# Edits to an antibody Fv against a Mycoplasmopsis Smr domain-containing protein

Target sequence: MIMTKTIDLHKLNVEQATSKVILALSEAQEKKLTSLEIITGYGSGALRARTLELLESENLTYIEEGPMVIVYFFNNNEDENDDNFSDIEYQKKFQ

Starting Fv, numbered sequentially along each chain: VH: QVQLQESGPGLVAPSQSLSITCTVSGFSLTSFAVNWVRQPPGKGLEWLGMILFSGSTYYNSALKSRLSISKDNSKSQVFLKMNSLHTDDTARYYCARLGAPYLGYWGQGTTLTVSS VL: DIVLTQSPASLSASVGETVTITCRASGNIENLVAWYQQKQGKSPQLLVYYGSNLADGVPSRFSGSGSGTQYSLKINSLQPDDFGSYYCQHLVFLEVTFGGGTKLEIK

Modelled complex:
């Protein structure tokens, strides 16, 4: 079962946004979401940069898509698309 | 069921170091952040810091120079270390799990007395 | 850092009354607010999160409200079991901050 949540960081300052991301990551783990969609705005903004820094410090797998960052949680859906997730991680890491 | 249990030395002399262990069950430390909070006798709650899923740590800025939080995922243990203890560090020390929602699960706390 | 100021610091009320405890933040915290009850000798227990959502098992006579810098916890039809201390809390950029607390005593 694919479970996704979306949060929106628009209009938040960096401190509020970081706090909202940490709370959403905690919820994603407890509710076993397969992904978390984070609306940060466009690629060079402060909210996006801080969000990516947090995700990277936590060794989380994500992709960037327009104004959005999408985090994937492999442990919450272990049997589904495992090979596809590995390909995505490889492409992201070495592209 | 989610449980957290703190254990510590009880009594420590000033200038010494504190080490308190939070043992958790019912959840994995790779999936949930754990926070440390203290409460001096008759006073309010003071957040000390937290350790996130992969081990990133964040500290109360006023105490950061004296604090260290670490964990052992395989033993389900989180550790709080505090250096250069003062009598003002006398408090009940709690660990609590950050989840959905917020700090929904707390240990019972362990009392630290700093006295000569 | 954002400072939380709770008021009143203490409050006496009778069973059946309605009470309101307030939490004022020194800057906008966008509903990143939780409320906790602590009975004497016990650990804190979460009542309200994200400003207005009740935690599981919390009676509907508890409610949270507010926006921006002003937040409130309301307890309708006060029961004997409601006395104790109440704390507001926010999470802002890697720091958690609690209000100073409100001691609620039953007359």
């Amino acid at each position: 079962m694919i479970m996704t949540k979306t949060i929106d960081l628009h209009k938040l300052n960096v401190e509020q946004a970081t706090s909202k991301v940490i709370l959403a990551l905690s919820e994603a783990q407890e509710k076993k979401l397969t992904s978390l969609e984070i609306i940060t705005g466009y690629g060079s903004g402060a909210l996006r940069a801080r969000t990516l820094e947090l995700l990277e410090s936590e060794n989380l797998t994500y992709i960037e898509e327009g104004p959005m960052v999408i985090v994937y949680f492999f442990n919450n859906n272990e049997d589904e698309n495992d090979d596809n997730f590995s390909d995505i991680e490889y492409q992201k890491k070495f592209q | 069921q989610v449980q957290l249990q703190e254990s510590g030395p009880g009594l420590v002399a000033p200038s010494q170091s504190l080490s308190i262990t939070c043992t958790v069950s019912g959840f994995s430390l790779t999936s949930f952040a754990v926070n440390w909070v203290r409460q001096p006798p008759g006073k309010g709650l003071e957040w000390l810091g937290m350790i996130l899923f992969s081990g990133s740590t964040y500290y109360n800025s006023a105490l950061k120079s004296r604090l260290s939080i670490s964990k052992d995922n395989s033993k389900s243990q989180v550790f709080l270390k505090m250096n250069s203890l003062h009598t003002d560090d006398t408090a009940r020390y709690y660990c609590a799990r950050l989840g959905a929602p917020y700090l929904g699960y707390w240990g019972q706390g362990t009392t630290l007395t700093v006295s000569s | 850092d954002i400072v939380l100021t709770q008021s009143p610091a203490s409050l006496s009320a009778s069973v059946g009354e309605t009470v309101t405890i307030t939490c004022r933040a020194s800057g906008n915290i966008e509903n990143l607010v939780a409320w906790y009850q602590q009975k004497q000798g016990k650990s804190p227990q979460l009542l309200v999160y994200y400003g207005s959502n009740l935690a599981d098992g919390v009676p509907s006579r508890f409610s949270g409200s507010g926006s921006g810098t002003q937040y409130s916890l309301k307890i309708n039809s006060l029961q004997p079991d409601d006395f104790g201390s109440y704390y507001c809390q926010h999470l802002v950029f890697l720091e958690v901050t609690f209000g100073g607390g409100t001691k609620l005593e039953i007359k």

All structures and binding effects are model predictions and may differ from what experiments would show.

## 1. Heavy S54E; light Y50M, F93L

Heavy Ser54 hydrogen-bonded to target Ser57 and Glu58, light Tyr50 lay against target Leu23, and light Phe93 contacted target Glu15, Thr18 and Ser19. With these edits, predicted binding weakened sharply. No reliable pose emerged; repulsion between the new glutamate and target Glu58 may have contributed.

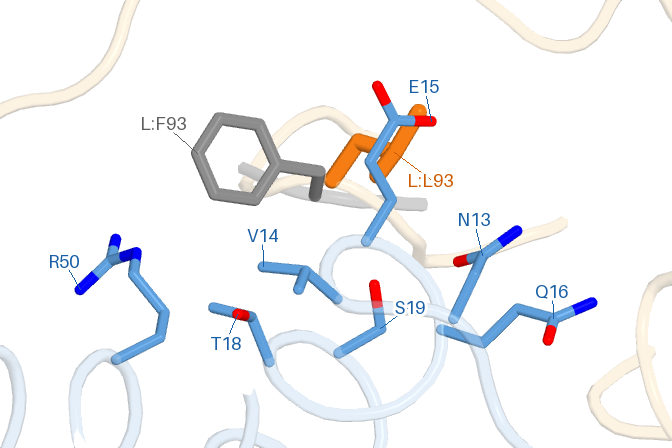
Light F93L overlaid on the earlier pose near target Glu15, Thr18 and Ser19 (old side chain gray, new orange, target blue). Each close-up shows one of several predicted models, with close polar atoms joined by dashes; the text counts only contacts that most of the models share.

## 2. Heavy S31D, L52N, G99Y

Heavy Ser31 touched target Gln29, heavy Leu52 met target Glu58, and heavy Gly99 grazed target Ser26 and Glu30. In prediction, this mutant greatly underperformed the reference, the best design so far. Its placement was uncertain, leaving no contacts to explain the loss.

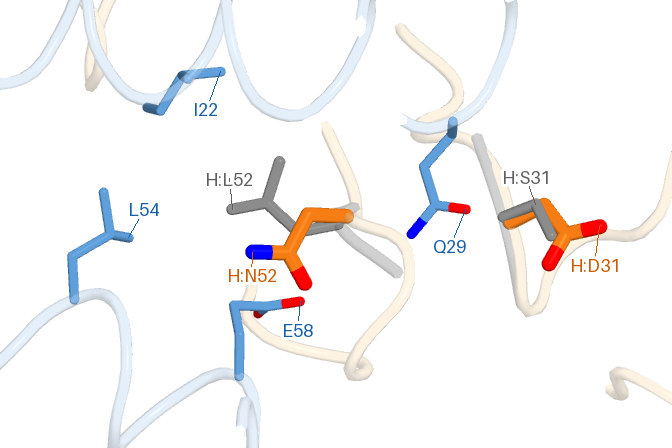
Heavy L52N and S31D overlaid on the earlier pose near target Ile22, Gln29 and Glu58.

## 3. Heavy S54A, S56T; light I29V

Heavy Ser54 and Ser56 both hydrogen-bonded to target Glu58, while light Ile29 brushed target Gln16. Predicted binding rose greatly, and this mutant became the reference. Heavy Ala54 kept a backbone bond to Glu58, heavy Gly55 added another, and heavy Thr56 bonded to both target Ser57 and Glu58. Threonine's branched side chain may have steadied the loop around the acid, although no edit was tested alone.

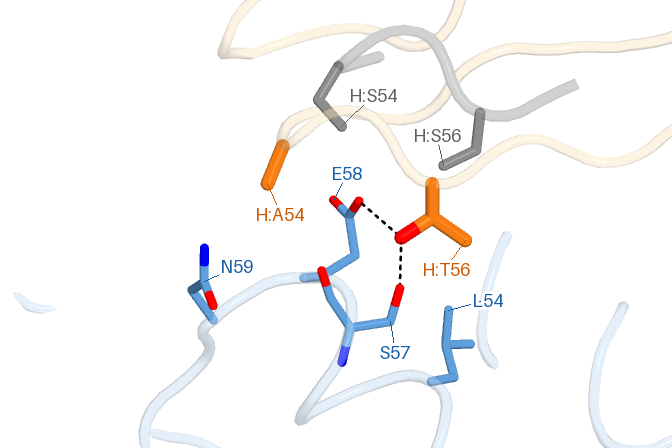
Heavy S54A and S56T beside target Ser57 and Glu58.

## 4. Heavy G55R, R97K; light N28H

Heavy Gly55 and light Asn28 made backbone hydrogen bonds to target Glu58 and Gln16, respectively; heavy Arg97 formed a salt bridge with target Glu30. The mutant appeared to bind about as tightly in the model and was not retained. All three interactions survived, plausibly because backbone bonds tolerate new side chains and lysine preserves the charge.

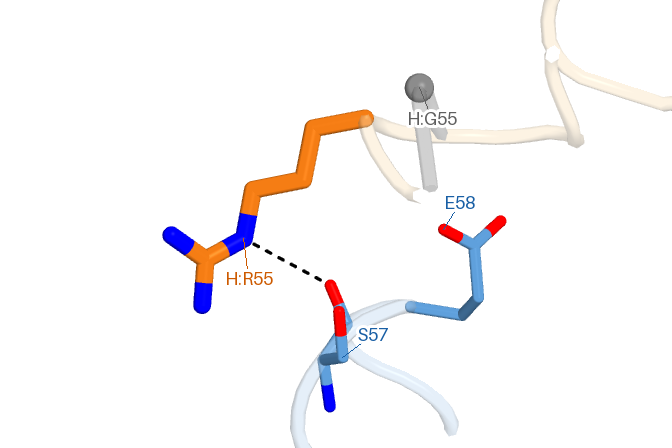
Heavy G55R beside target Ser57 and Glu58.

## 5. Heavy F32Y, L52Y, F53Y

Heavy Phe32 rested on target Glu30, heavy Leu52 on target Ile22 and Glu58, and heavy Phe53 on target Leu25, Ser26 and Gln29. So edited, the binder was expected to bind much less strongly. It had no dependable pose; added bulk and hydroxyls may have disturbed these close contacts.

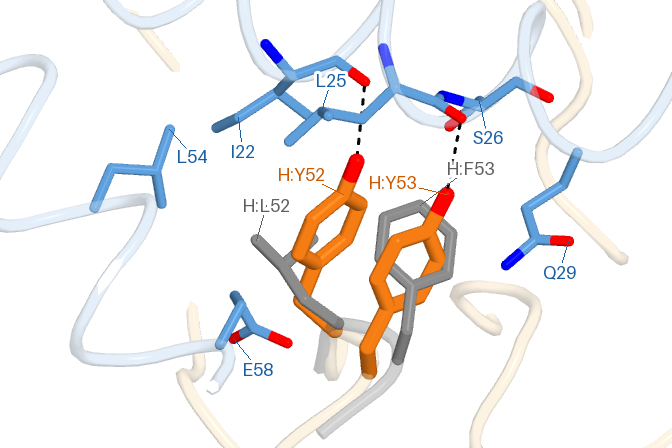
Heavy F53Y and L52Y near target Ile22, Leu25 and Glu58.

## 6. Heavy G26E, F27I, S31G, L52F

Heavy Gly26 and Phe27 made no lasting contact, heavy Ser31 skimmed target Gln29, and heavy Leu52 lay against target Ile22 and Glu58. Computed binding weakened greatly. Heavy Phe52 additionally reached target Leu25 and Leu54, but heavy Gly55 lost its bond to Glu58, suggesting that the ring displaced the loop.

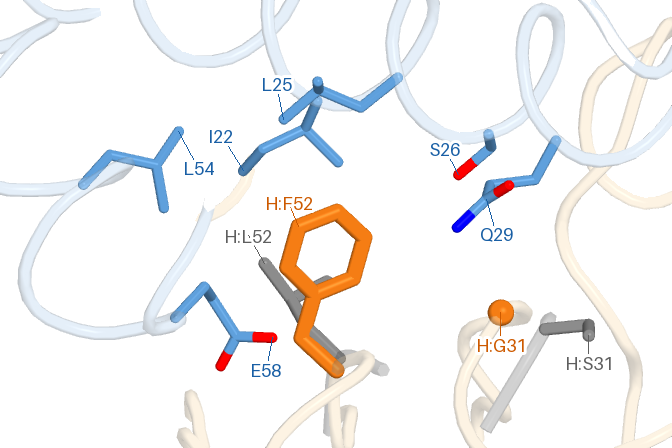
Heavy L52F and S31G near target Ile22, Leu25, Gln29 and Leu54.

## 7. Heavy L98F, Y102H; light F93Y

Heavy Leu98 and Tyr102 covered target Leu23; light Phe93 contacted target Glu15, Thr18, Ser19 and Ile22. The mutant was predicted to perform like the reference, which stayed. Heavy Phe98 added target Ser26, heavy His102 lost contact, and light Tyr93 touched target Gln16 instead. The heavy Arg97 salt bridge disappeared, suggesting it was dispensable.

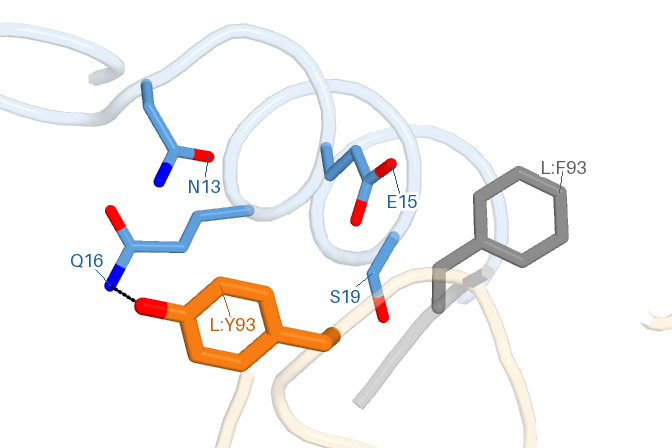
Light F93Y near target Glu15, Gln16 and Ser19, with the old binder overlaid on the new pose.

## 8. Heavy F32R, Y102D; light Y50S, L91Y

Heavy Phe32 lay on target Glu30, while heavy Tyr102, light Tyr50 and light Leu91 surrounded target Leu23. Modelled binding fell steeply. Heavy Arg32 formed a salt bridge with Glu30, but all three other positions and heavy Leu98 lost their packing against Leu23. The new charge pair probably could not offset uncovering this hydrophobic residue.

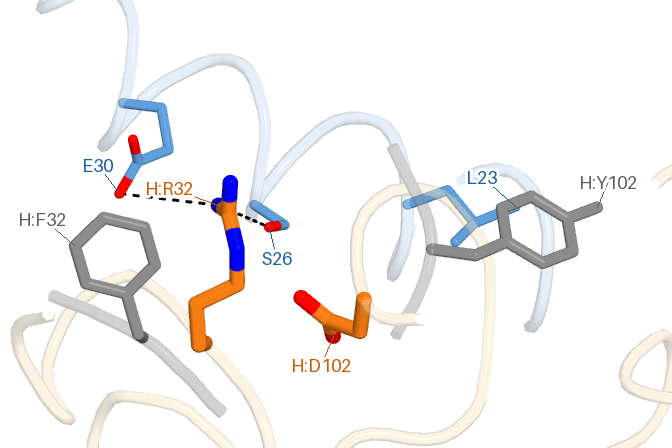
Heavy F32R and Y102D near target Leu23, Ser26 and Glu30.

## 9. Heavy Y58L, L98Q, A100V

Heavy Tyr58 contacted target Ile22 and Leu54, heavy Leu98 target Leu23, and heavy Ala100 target Glu27 and Glu30. In the model, the mutant appeared to bind far less tightly. Heavy Val100 kept its contacts, but heavy Leu58 and Gln98 only grazed the target, so reduced hydrophobic coverage was a plausible cause.

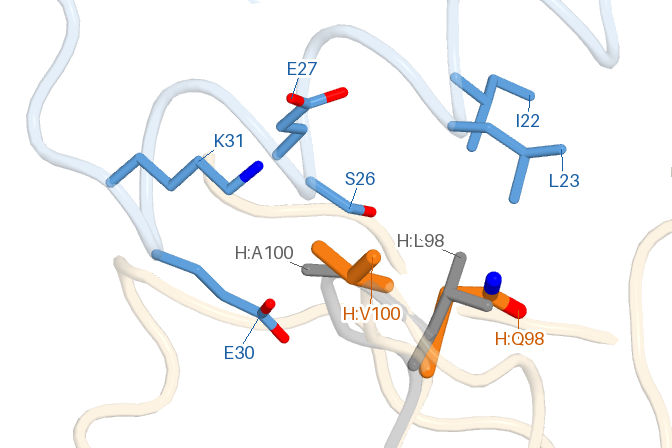
Heavy A100V and L98Q near target Leu23, Glu27 and Glu30.

## 10. Heavy L52R, F53T; light V29H, Y50W

Heavy Leu52 and Phe53 covered target Ile22 and Leu25, light Val29 brushed target Gln16, and light Tyr50 met target Leu23. These edits were expected to make binding much weaker. No trustworthy pose resulted, perhaps because polar side chains suited the Ile22 and Leu25 patch poorly.

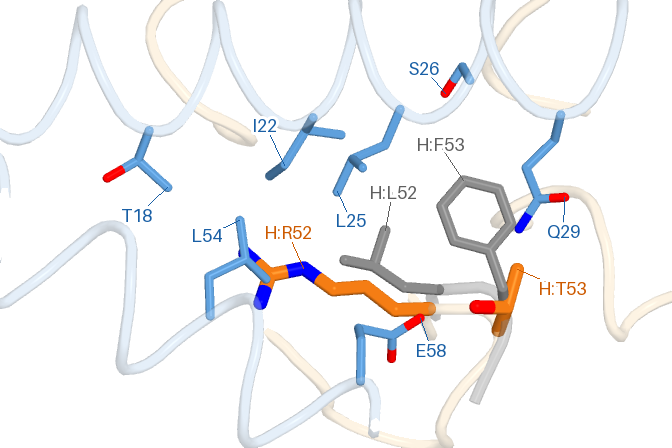
Heavy F53T and L52R overlaid on the earlier pose near target Ile22, Leu25 and Glu58.

## 11. Heavy S28N, A54G, T56L, Y58L

Heavy Ser28 made no stable contact, heavy Ala54 and Thr56 gripped target Glu58, and heavy Tyr58 lay against target Ile22 and Leu54. Predicted binding weakened. Heavy Gly54 lost its packing, heavy Leu56 lacked the hydrogen-bonding hydroxyl, and heavy Leu58 scarcely reached Ile22. Any of these losses could have mattered.

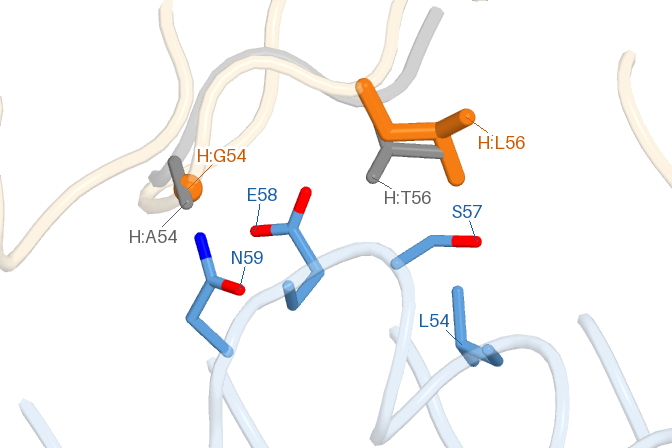
Heavy T56L and A54G beside target Ser57 and Glu58.

## 12. Heavy A100S, P101K; light V92Y, F93T

Heavy Ala100 contacted target Glu27 and Glu30, while heavy Pro101 had no steady partner. Light Val92 touched target Glu15 and Gln16, and light Phe93 bonded to target Glu15 and Ser19. The mutant outperformed the reference in prediction and replaced it.

Heavy Ser100 added a side-chain hydrogen bond to Glu30, which heavy Lys101 grazed. Light Tyr92 rested on Gln16, light Thr93 largely withdrew, and light Leu94 took over the backbone bond to Glu15 and packed against target Thr18. Together these changes may have outweighed losing the heavy Arg97 salt bridge.

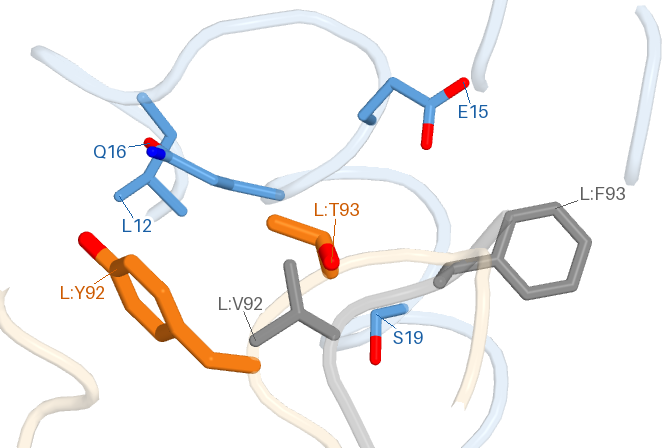
Light F93T and V92Y near target Glu15, Gln16 and Ser19, with the old binder overlaid on the new pose.

## 13. Heavy T56Y, L98Q; light Y50W, L94F

Heavy Thr56 hydrogen-bonded to target Ser57 and Glu58, heavy Leu98 now only skimmed the target, light Tyr50 was out of contact, and light Leu94 held target Glu15 and Thr18. Computed binding went down. Heavy Tyr56 and light Phe94 packed more widely, but position 56 lost its side-chain hydrogen bonds, which likely mattered more.

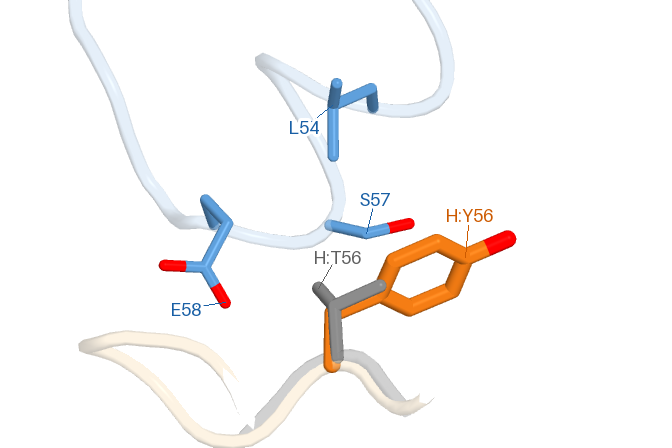
Heavy T56Y near target Leu54, Ser57 and Glu58, with the old binder overlaid on the new pose.

## 14. Heavy T30I, L98A, Y102L; light L94P

Heavy Thr30, Leu98 and Tyr102 made only glancing contacts; light Leu94 bonded to the target Glu15 backbone. The modelled mutant appeared to bind about as tightly and was set aside. Light Pro94, lacking an amide hydrogen, lost that bond but reached target Ile22. A new hydrogen bond from light Tyr92 to target Gln16 may also have compensated.

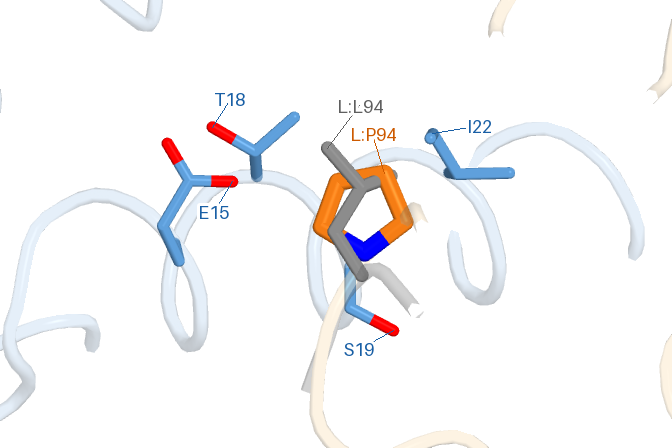
Light L94P near target Glu15, Thr18 and Ile22.

## 15. Heavy F32S, L52I, F53H, Y58I

Heavy Phe32 touched target Glu30, heavy Leu52 and Tyr58 shared target Ile22, and heavy Phe53 spanned target Leu25, Ser26, Gln29 and Glu58. The edited binder was expected to bind far less strongly. Heavy Ile52 kept its contacts, but heavy Ser32 disengaged, His53 retained only Leu25, and Ile58 hardly reached Ile22. Losing these broad aromatic surfaces was the likely cause.

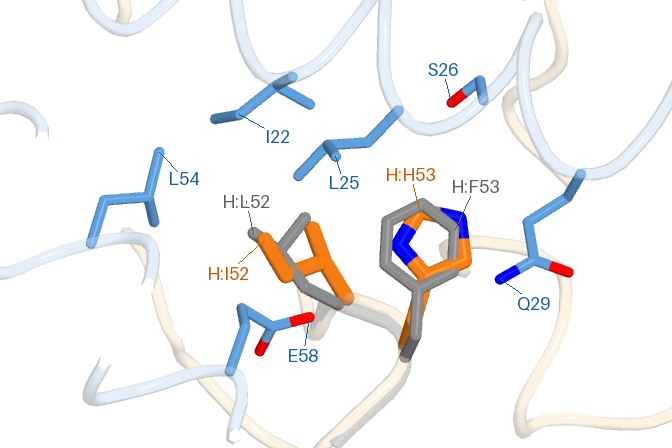
Heavy F53H and L52I near target Ile22, Leu25 and Glu58.

## 16. Heavy S31A; light Y50R, L91N, T93D

Heavy Ser31 and light Thr93 grazed the target, light Tyr50 stood clear, and light Leu91 contacted target Ser19 and Leu23. Predicted binding held steady, and the reference stayed. Light Asn91 kept the backbone bond to Ser19 but left Leu23, while light Asp93 packed against target Gln16 and the like-charged Glu15. The contacts did not explain this tolerance.

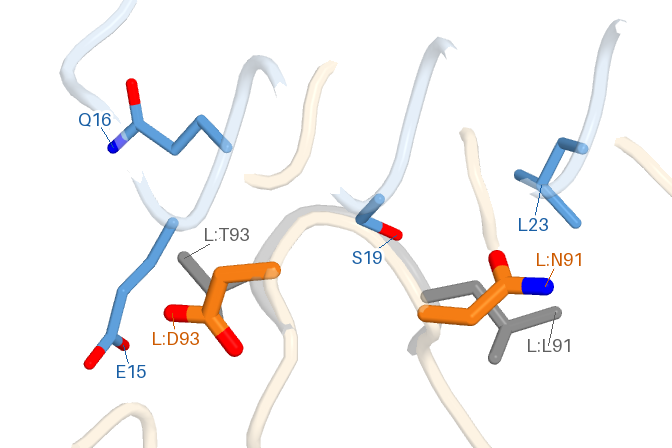
Light T93D and L91N near target Glu15, Ser19 and Leu23.

## 17. Heavy S31I, G55L, G99H; light Y92F

Heavy Ser31 and Gly99 brushed the target, heavy Gly55 bonded to target Glu58, and light Tyr92 lay on target Gln16. The mutant was predicted to underperform the reference. Heavy Ile31 and His99 engaged target Gln29 and Glu30, but the pose shifted and heavy Met50 left target Ile22. Added bulk may have unseated the binder.

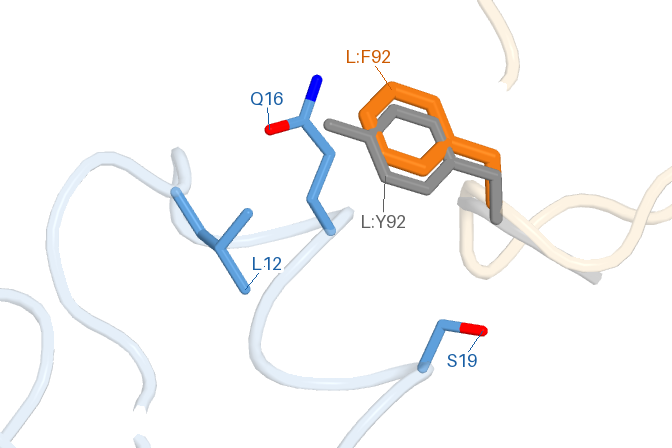
Light Y92F near target Leu12, Gln16 and Ser19.

## 18. Heavy L52Y, L98W, Y102H

Heavy Leu52 packed against target Ile22 and Glu58, while heavy Leu98 and Tyr102 skimmed target Leu23. Modelled binding dropped sharply. Heavy Tyr52 gained hydrogen bonds to Ile22 and target Ser26, and heavy Trp98 packed more broadly, but heavy His102 lost contact and heavy Phe53 left Ser26. Crowding was possible, though the contacts alone did not explain the drop.

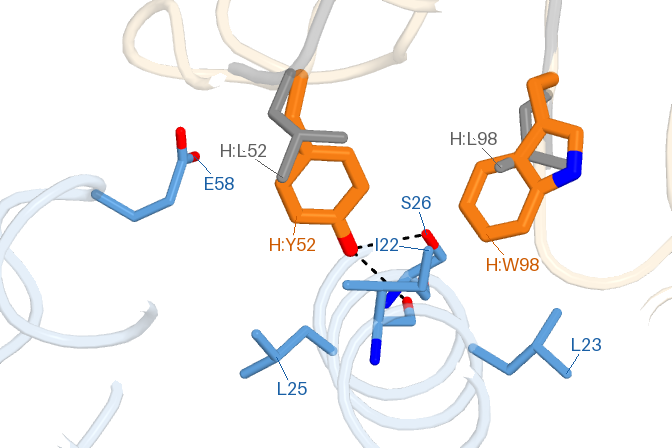
Heavy L52Y and L98W near target Ile22, Leu23 and Ser26, with the old binder overlaid on the new pose.

## Final design and target preferences

Mutant 12 was the best overall, with a confidently modelled interface and far better predicted binding than the start. It carried heavy S54A, S56T, A100S and P101K, and light I29V, V92Y and F93T.

Final sequence: VH: QVQLQESGPGLVAPSQSLSITCTVSGFSLTSFAVNWVRQPPGKGLEWLGMILFAGTTYYNSALKSRLSISKDNSKSQVFLKMNSLHTDDTARYYCARLGSKYLGYWGQGTTLTVSS VL: DIVLTQSPASLSASVGETVTITCRASGNVENLVAWYQQKQGKSPQLLVYYGSNLADGVPSRFSGSGSGTQYSLKINSLQPDDFGSYYCQHLYTLEVTFGGGTKLEIK

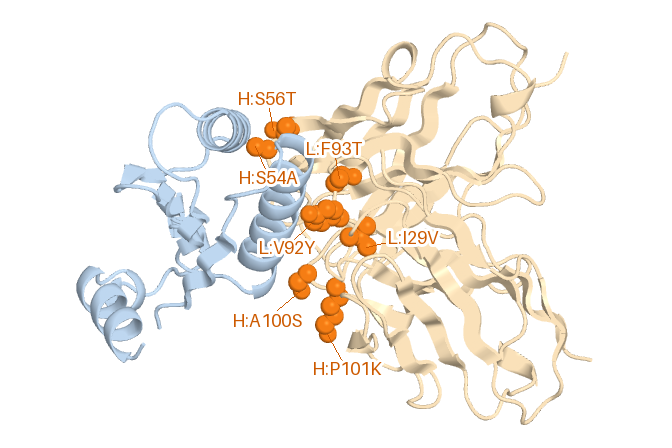
The final complex, with the target pale blue, the binder pale orange and side chains differing from the start as orange spheres.

Because edits came in groups, individual preferences remained inferences. Around target Ser57 and Glu58, the predictions favored backbone hydrogen bonds from heavy 53 to 56, alanine at heavy 54 and threonine at heavy 56. Across target Ile22, Leu25 and the adjoining helix surface, they favored leucine at heavy 52 and the original aromatics at heavy 32, 53 and 58; every mutant altering one of these fared worse.

At target Glu30, a small hydrogen-bonding residue at heavy 100 was favored, with no salt bridge required. Light 91, 92 and 94 covered target Glu15, Gln16, Thr18 and Ser19 through packing and backbone bonds, and tolerated more variety.

The predictions argued against an acid at heavy 54, larger residues at heavy 52, 56 or 99, and uncovering target Leu23 from several sides at once. Extra contacts alone did not reliably improve predicted binding.